Designing a nanobody against a Campylobacterales helix-turn-helix regulator

A tryptophan, joined by methionines and flanked by charged side chains, marks this site on a helix-turn-helix transcriptional regulator from Campylobacterales. All structures and outcomes here come from a model's assessment of the interface, not from measurement.

Target sequence: MEAYQKIKMIRKILGLSQEEFASKIGMKQRNYSYLENGQYELSYRVLRSIIETYDVNLCWFWYGKGEMFCK

Starting nanobody: QVQLQESGGGLVQAGGSLRLSCAASGNISSDNAMGWYRQAPGKEREFVASIIRTGRTRYADSVKGRFTISRDNAKNTVYLQMNSLKPEDTAVYYCAVTQVIYGGGGELLEYWGQGTQVTVSS

In silico complex, binder last:
């Protein structure tokens, strides 16, 4: 799975619209839509914001180890 | 592959309370969300509340402060405590599970219960 696909899975499990998800990480919905669809390179800054805002487990994100979210 | 069984619906006077339960059985991944949606006659189904396995919750604005979602991970059961009920809360309430299936490159699968009627009288 590509990073943008994992980001979409995170949003969908949380039940958030693109607008809701993007607003919490300081992105405009349109730019986030490009990111989520693989039309935008995922920057370190954006990834860090997603991980920290939504408590994403980094081992899951990079290695597929453990659960999607930190406990 | 996942079966959902709702319970706890019924008829209640305005201002009253009900507690809905939904037990999930079958092959449930650890990466899931459980939640509730509702649909009144002639209207679109709308989101009510959701909770992920680690306890993060989300609520529709129309129910914040009145409804509380919780889950028992050992039983794969989600609950909706509905307080201060209004006639506008009258609907069929559906339990839903969204989960990740990692085989075959990853998928999100949604499962729905049959629904339970909640009727709030004036």
């Amino acid at each position: 799975m590509e990073a943008y696909q994992k980001i979409k899975m995170i949003r969908k499990i949380l039940g958030l619209s693109q607008e809701e998800f993007a607003s919490k990480i300081g992105m405009k919905q349109r730019n986030y839509s490009y990111l989520e669809n693989g039309q935008y390179e995922l920057s370190y800054r954006v990834l860090r914001s997603i991980i920290e805002t939504y408590d994403v487990n980094l081992c899951w994100f990079w290695y597929g180890k453990g659960e999607m979210f930190c406990k | 592959q996942v079966q959902l069984q709702e319970s706890g619906g019924g008829l209640v006077q305005a201002g009253g309370s009900l507690r809905l339960s939904c037990a999930a059985s079958g092959n449930i991944s650890s990466d899931n969300a459980m939640g509730w949606y509702r649909q009144a006659p002639g209207k679109e189904r709308e989101f009510v509340a959701s909770i992920i396995r680690t306890g993060r919750t989300r609520y529709a604005d129309s129910v914040k402060g009145r409804f509380t979602i919780s889950r028992d991970n050992a039983k794969n059961t989600v609950y909706l405590q509905m307080n201060s009920l209004k006639p506008e809360d009258t609907a069929v309430y559906y339990c839903a599970v969204t989960q990740v299936i990692y085989g075959g490159g990853g998928e999100l699968l949604e499962y729905w219960g049959q629904g339970t009627q909640v009727t709030v009288s004036s």

Numbering is sequential along each chain, not by an antibody scheme. The binder's CDR1 lies against target Ile13, Glu67 and Met68. CDR2 spans Leu14 to Leu16, Thr53 to Asp55 and the C-terminal tail, while CDR3 covers Met1, Met9, Lys12, Ile13 and Trp60. Each variant edits the incumbent, the best design so far, and is compared with it.

1. S30A+L108R edits binder Ser30, which rests on target Glu67, and Leu108, which packs against target Met9, Lys12 and Ile13. The pair is predicted to be severely damaging, and the model cannot place the variant reliably. Arginine may suit this greasy patch beside a lysine poorly.

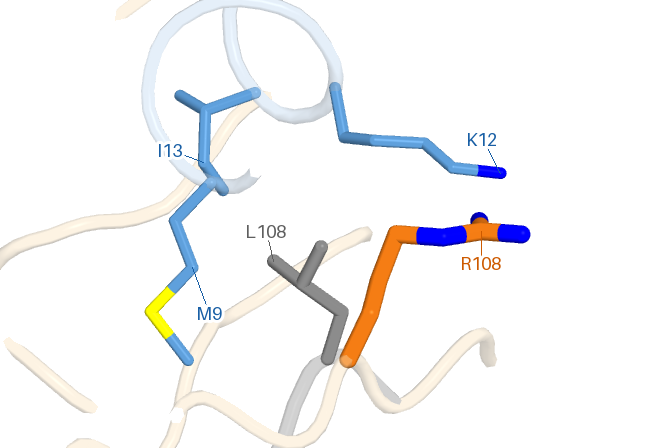
L108R, overlaid on the earlier pose near target Met9, Lys12 and Ile13, with the old side chain gray, the new orange and the target blue. Each close-up shows one of several predicted models, with close polar atoms joined by dashes; some don't hold up in repeat predictions, and the text doesn't count them.

2. D31N+R53E changes binder Asp31, which touches target Glu67 and Met68 and hydrogen-bonds to the latter's backbone, and Arg53, which salt-bridges to Glu67. This is a far poorer predicted binder, with no dependable pose. Asparagine removes one like-charge pairing, but glutamate probably creates another where the salt bridge was.

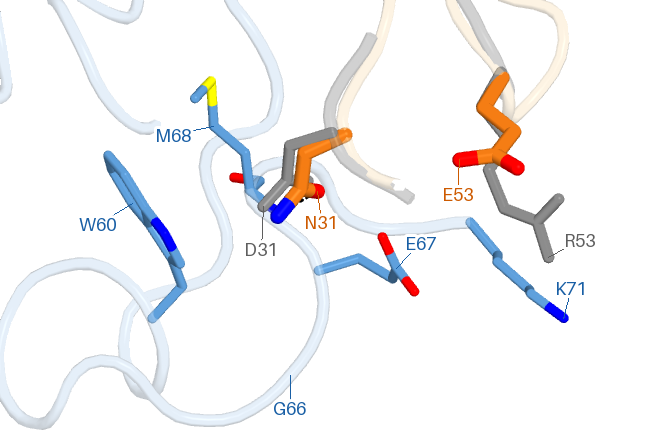
D31N+R53E near target Trp60, Glu67, Met68 and Lys71.

3. G106L+L108F enlarges two CDR3 residues: Gly106, which grazes target Met1 and Met9, and Leu108, on target Met9, Lys12 and Ile13. It is expected to hurt badly, and its placement is uncertain. The added bulk may not fit, or the loop may need glycine's flexibility.

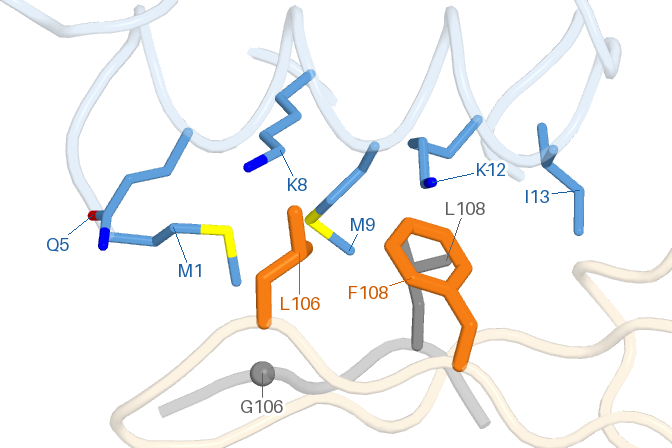
G106L+L108F near target Met1, Met9, Lys12 and Ile13.

4. I52W+R58L replaces binder Ile52, packed against target Leu14 and Phe69, and Arg58, which rests on target Gly15 and Leu16 and hydrogen-bonds to the Leu14 and Gly15 backbone. The variant is far inferior by the score and has no trustworthy pose. Leucine's side chain cannot donate hydrogen bonds, and tryptophan may be too large.

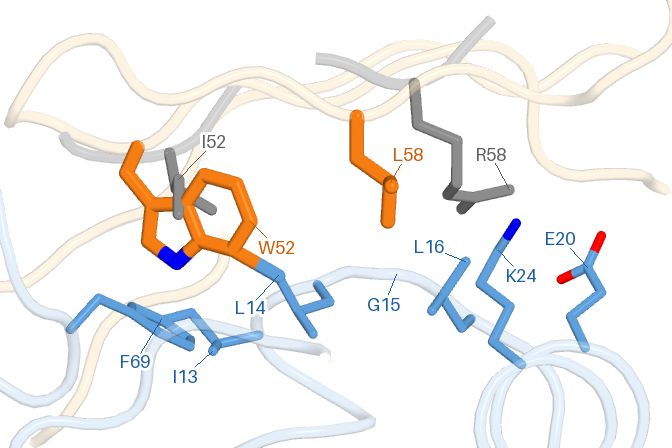
I52W+R58L near target Leu14, Gly15, Leu16 and Phe69.

5. S30R+D31Y edits neighboring CDR1 residues that touch target Glu67, with Asp31 also holding target Met68. The model expects this to hurt greatly and cannot settle on a pose. Although the new charges should complement Glu67, crowding or loss of the Met68 backbone bond may outweigh that.

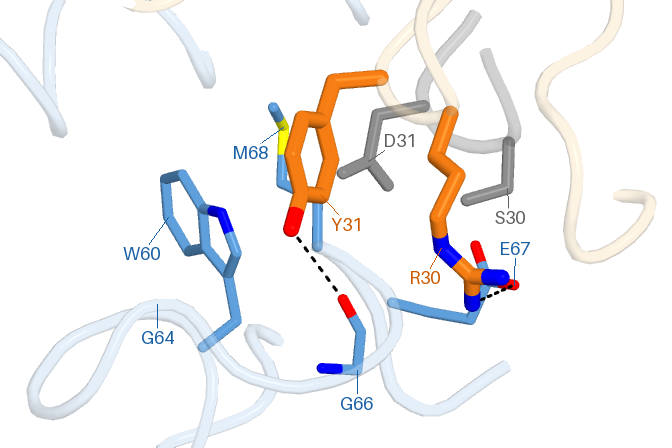
S30R+D31Y near target Trp60, Glu67 and Met68.

6. S30I+T98R changes binder Ser30, on target Glu67, and CDR3's Thr98, on target Ile13. It is a better predicted binder and becomes the incumbent. Ile30 still touches Glu67, where binder Arg53 gains packing and Asp31 loses it. Arg98 hydrogen-bonds to the backbone of target Lys12 and Ile13. Carbonyls near a helix end suit arginine, a plausible reason, though neither edit is tested alone.

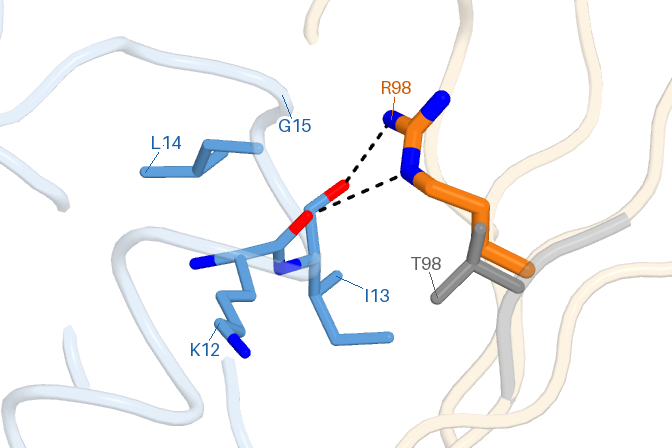
T98R near target Lys12, Ile13, Leu14 and Gly15.

7. R56V+E107M replaces binder Arg56, which sits near target Lys24, packs on Tyr54, salt-bridges to Asp55 and hydrogen-bonds to the Thr53 backbone. Binder Glu107 only brushes target Met9. The result is inferior by the score. Met107 stays peripheral and Val56 makes no lasting contact, so losing arginine's reach probably costs more than easing repulsion from Lys24 gains.

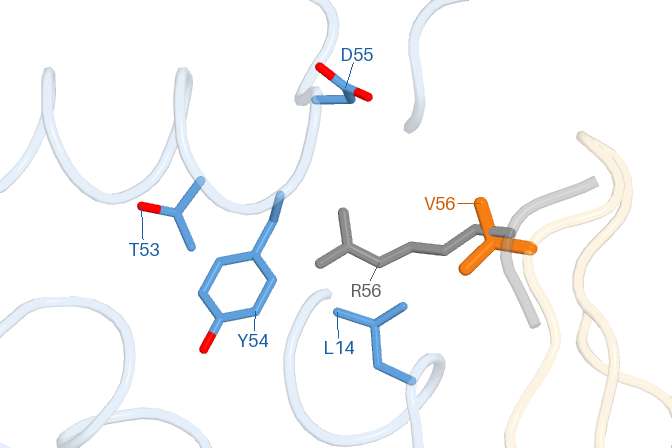
R56V near target Leu14, Thr53, Tyr54 and Asp55.

8. S50R+L108I edits binder Ser50, which skims target Leu14, and Leu108, now on target Lys12 and Ile13. The combination is predicted to be highly damaging. Ile108 keeps both partners, Arg50 packs on Leu14 and bonds to its backbone, and binder Arg56 and Tyr102 gain contacts. However, binder Arg58 loses its Leu14 bond and Gly15 packing, suggesting that Arg50 displaces it.

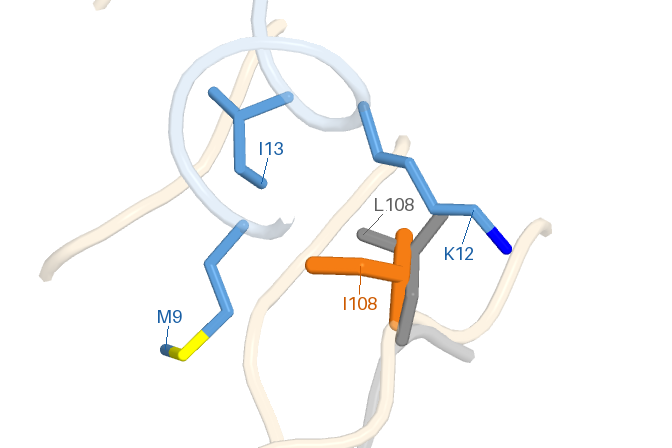
L108I near target Met9, Lys12 and Ile13.

9. G103E+E107R alters CDR3's Gly103, which has no stable target contact, and Glu107, at the edge of target Met9. The pair is predicted to be advantageous and is carried forward. Glu103 remains clear of the target and Arg107 only grazes Met9, so contacts do not explain the gain.

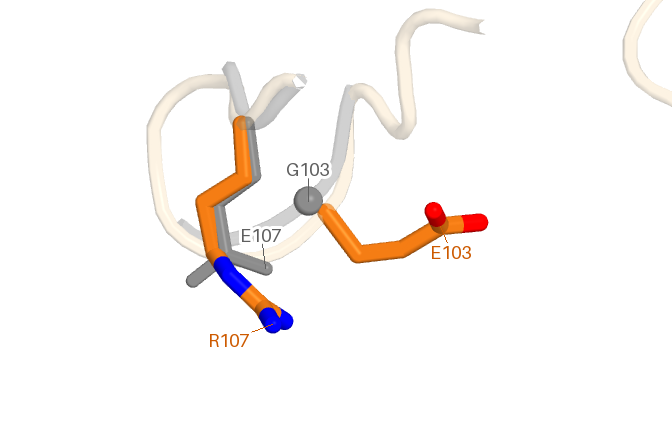
G103E+E107R, with no target residue close enough to draw.

10. T54Y+R56Q changes binder Thr54, on target Phe69 and Lys71, and Arg56, on target Thr53, Tyr54 and Asp55. Predicted binding is much poorer. The binder's new tyrosine hydrogen-bonds to Glu67 and touches Lys71 but leaves Phe69, while Gln56 makes only a bond to the target's Tyr54 backbone. Losing the Asp55 salt bridge probably contributes.

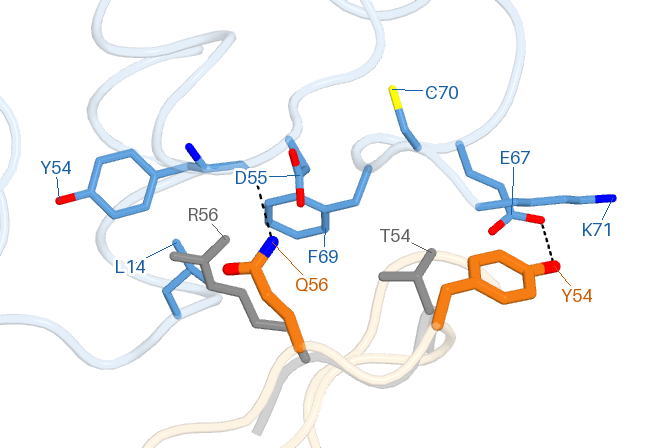
T54Y+R56Q near target Tyr54, Asp55, Glu67, Phe69 and Lys71.

11. N32V+R53N edits binder Asn32, just within reach of target Ile13, and Arg53, which packs on and salt-bridges to target Glu67. These edits are expected to hurt. Val32 stays marginal, Asn53 offers Glu67 only a hydrogen bond, and binder Arg56 slips off target Tyr54. As variant 2 also suggests, Glu67 seems to prefer a positive partner here.

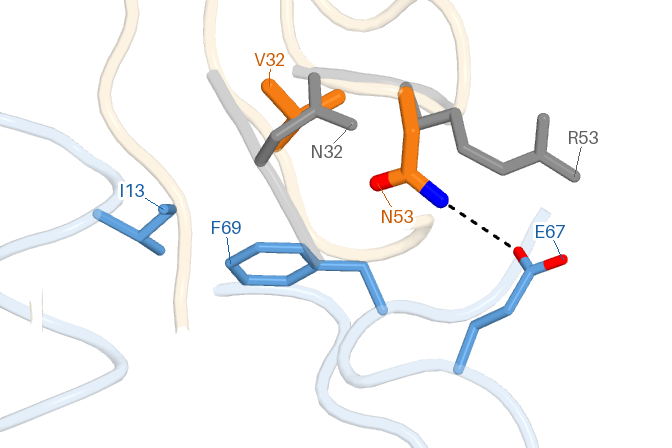
N32V+R53N near target Ile13, Glu67 and Phe69.

12. T54R+E110D replaces binder Thr54, on target Phe69 and Lys71, and Glu110, which makes no lasting contact. Superior by the score, this variant takes over as incumbent. Arg54 keeps both partners, salt-bridges to Glu67, and packs on Cys70 while bonding to its backbone. Binder Arg98 loses its Ile13 bond. With Asp110 still away from the target, Arg54's length and charge are the likelier cause.

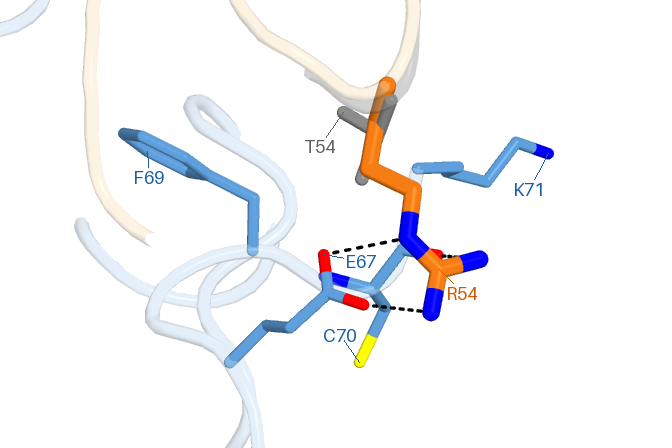
T54R near target Glu67, Phe69, Cys70 and Lys71.

13. I30V+R58K makes conservative changes to binder Ile30, on target Glu67, and Arg58, along target Leu14 to Leu16. It is a poorer predicted binder. Val30 still touches Glu67. Lys58 gains a salt bridge to target Glu20 and keeps Gly15 and Leu16, but drops the Leu14 backbone bond. Arginine's broad tip may bridge two carbonyls better.

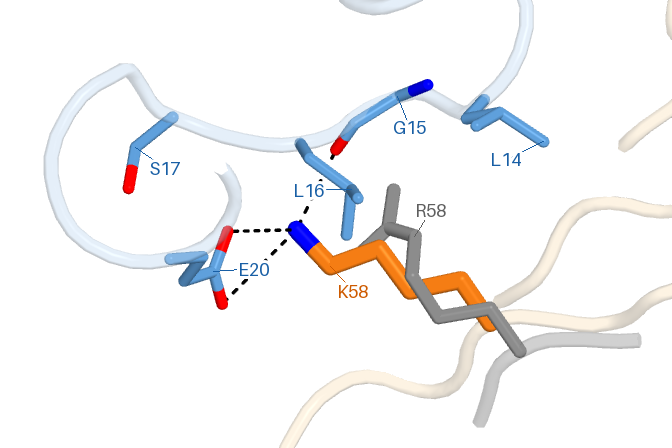
R58K near target Leu14, Gly15, Leu16 and Glu20.

14. R54K+R56G edits binder Arg54, on target Glu67 and Phe69 to Lys71, and Arg56, on target Thr53 to Asp55. The change is predicted to be damaging. Lys54 preserves the Glu67 salt bridge but loses Phe69 and the Cys70 backbone bond, while Gly56 holds nothing steadily. Either loss could be responsible.

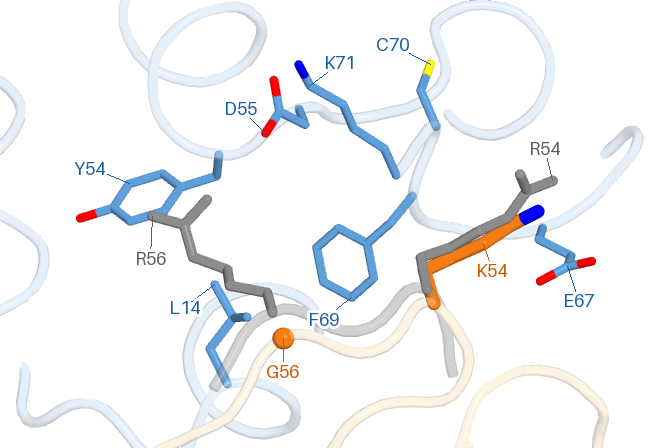
R54K+R56G near target Tyr54, Asp55, Glu67, Phe69 and Cys70.

15. D31W+A33W replaces binder Asp31, which holds target Met68, and Ala33, which lies against target Ile13. The variant is far inferior by the score, with no reliable pose. Two indole rings probably overfill a space where small residues already reach the target.

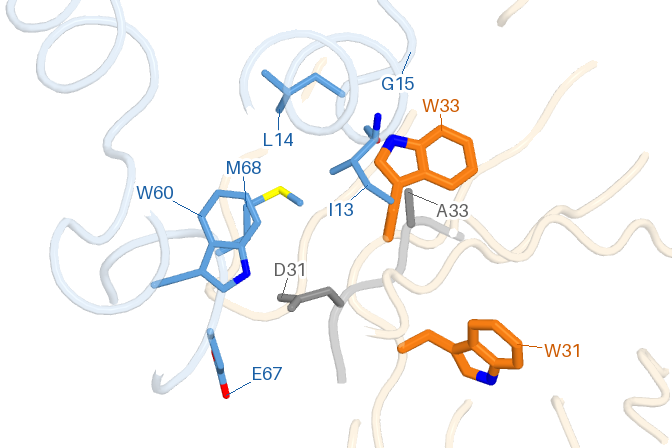
D31W+A33W near target Ile13, Trp60, Glu67 and Met68.

16. R56Y+R107E changes binder Arg56, on target Thr53 to Asp55, and restores glutamate at position 107, which grazes target Met9. It is expected to hurt substantially. Glu107 stays peripheral. Tyr56 packs on target Leu14, which binder Ile52 loses, and binder Arg54 abandons target Glu67 and Cys70 for Asp55. Removing Arg56 seems to reorganize CDR2, though the reversal at 107 may contribute.

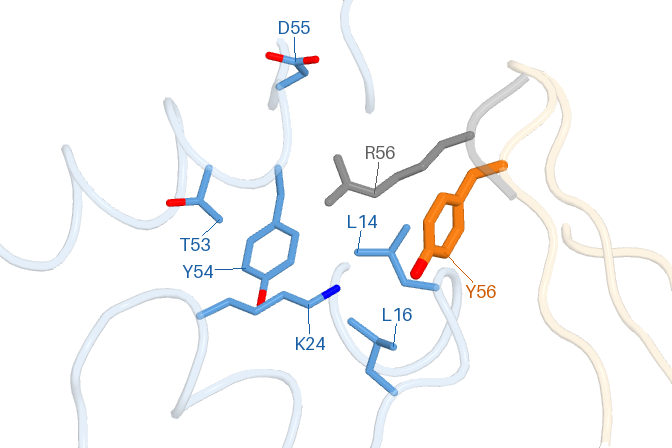
R56Y near target Leu14, Thr53, Tyr54 and Asp55.

The best design is variant 12, carrying S30I+T54R+T98R+G103E+E107R+E110D. It is a far better predicted binder than the start, with a confidently modelled interface.

Final nanobody: QVQLQESGGGLVQAGGSLRLSCAASGNISIDNAMGWYRQAPGKEREFVASIIRRGRTRYADSVKGRFTISRDNAKNTVYLQMNSLKPEDTAVYYCAVRQVIYEGGGRLLDYWGQGTQVTVSS

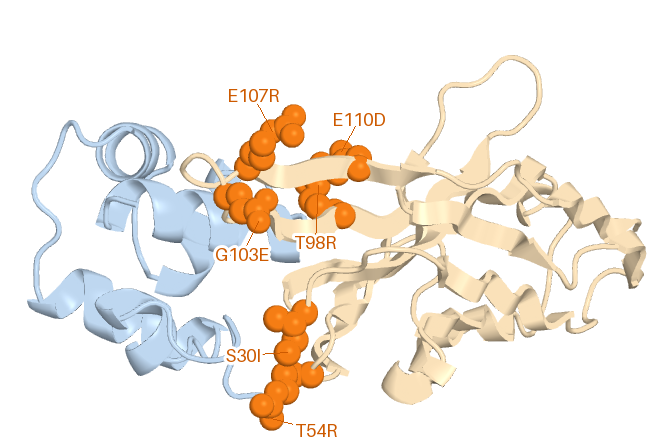
The final complex, with the target pale blue, the binder pale orange and side chains that differ from the start as orange spheres.

The predictions favor arginines around a hydrophobic center, although paired edits leave individual contributions uncertain. Binder Arg53 and Arg54 pair with target Glu67, and Arg56 with Asp55, while Arg58 and Arg98 reach the target backbone between Lys12 and Gly15. At the center, the favored side chains are binder Ala33, Val100 and Leu108 around target Ile13, and Ile52 against Leu14 and Phe69. Binder Asp31 holds target Met68 and Ile30 rests on Glu67. Tyr102, never edited, packs on and hydrogen-bonds to target Trp60.

The predictions disfavor replacing the CDR2 arginines, even with lysine, adding an arginine at 50, substituting Leu108, or putting bulky aromatics at 31, 33 or 52. Positive charge appears most useful where it reaches an acid or a backbone carbonyl without displacing an existing contact.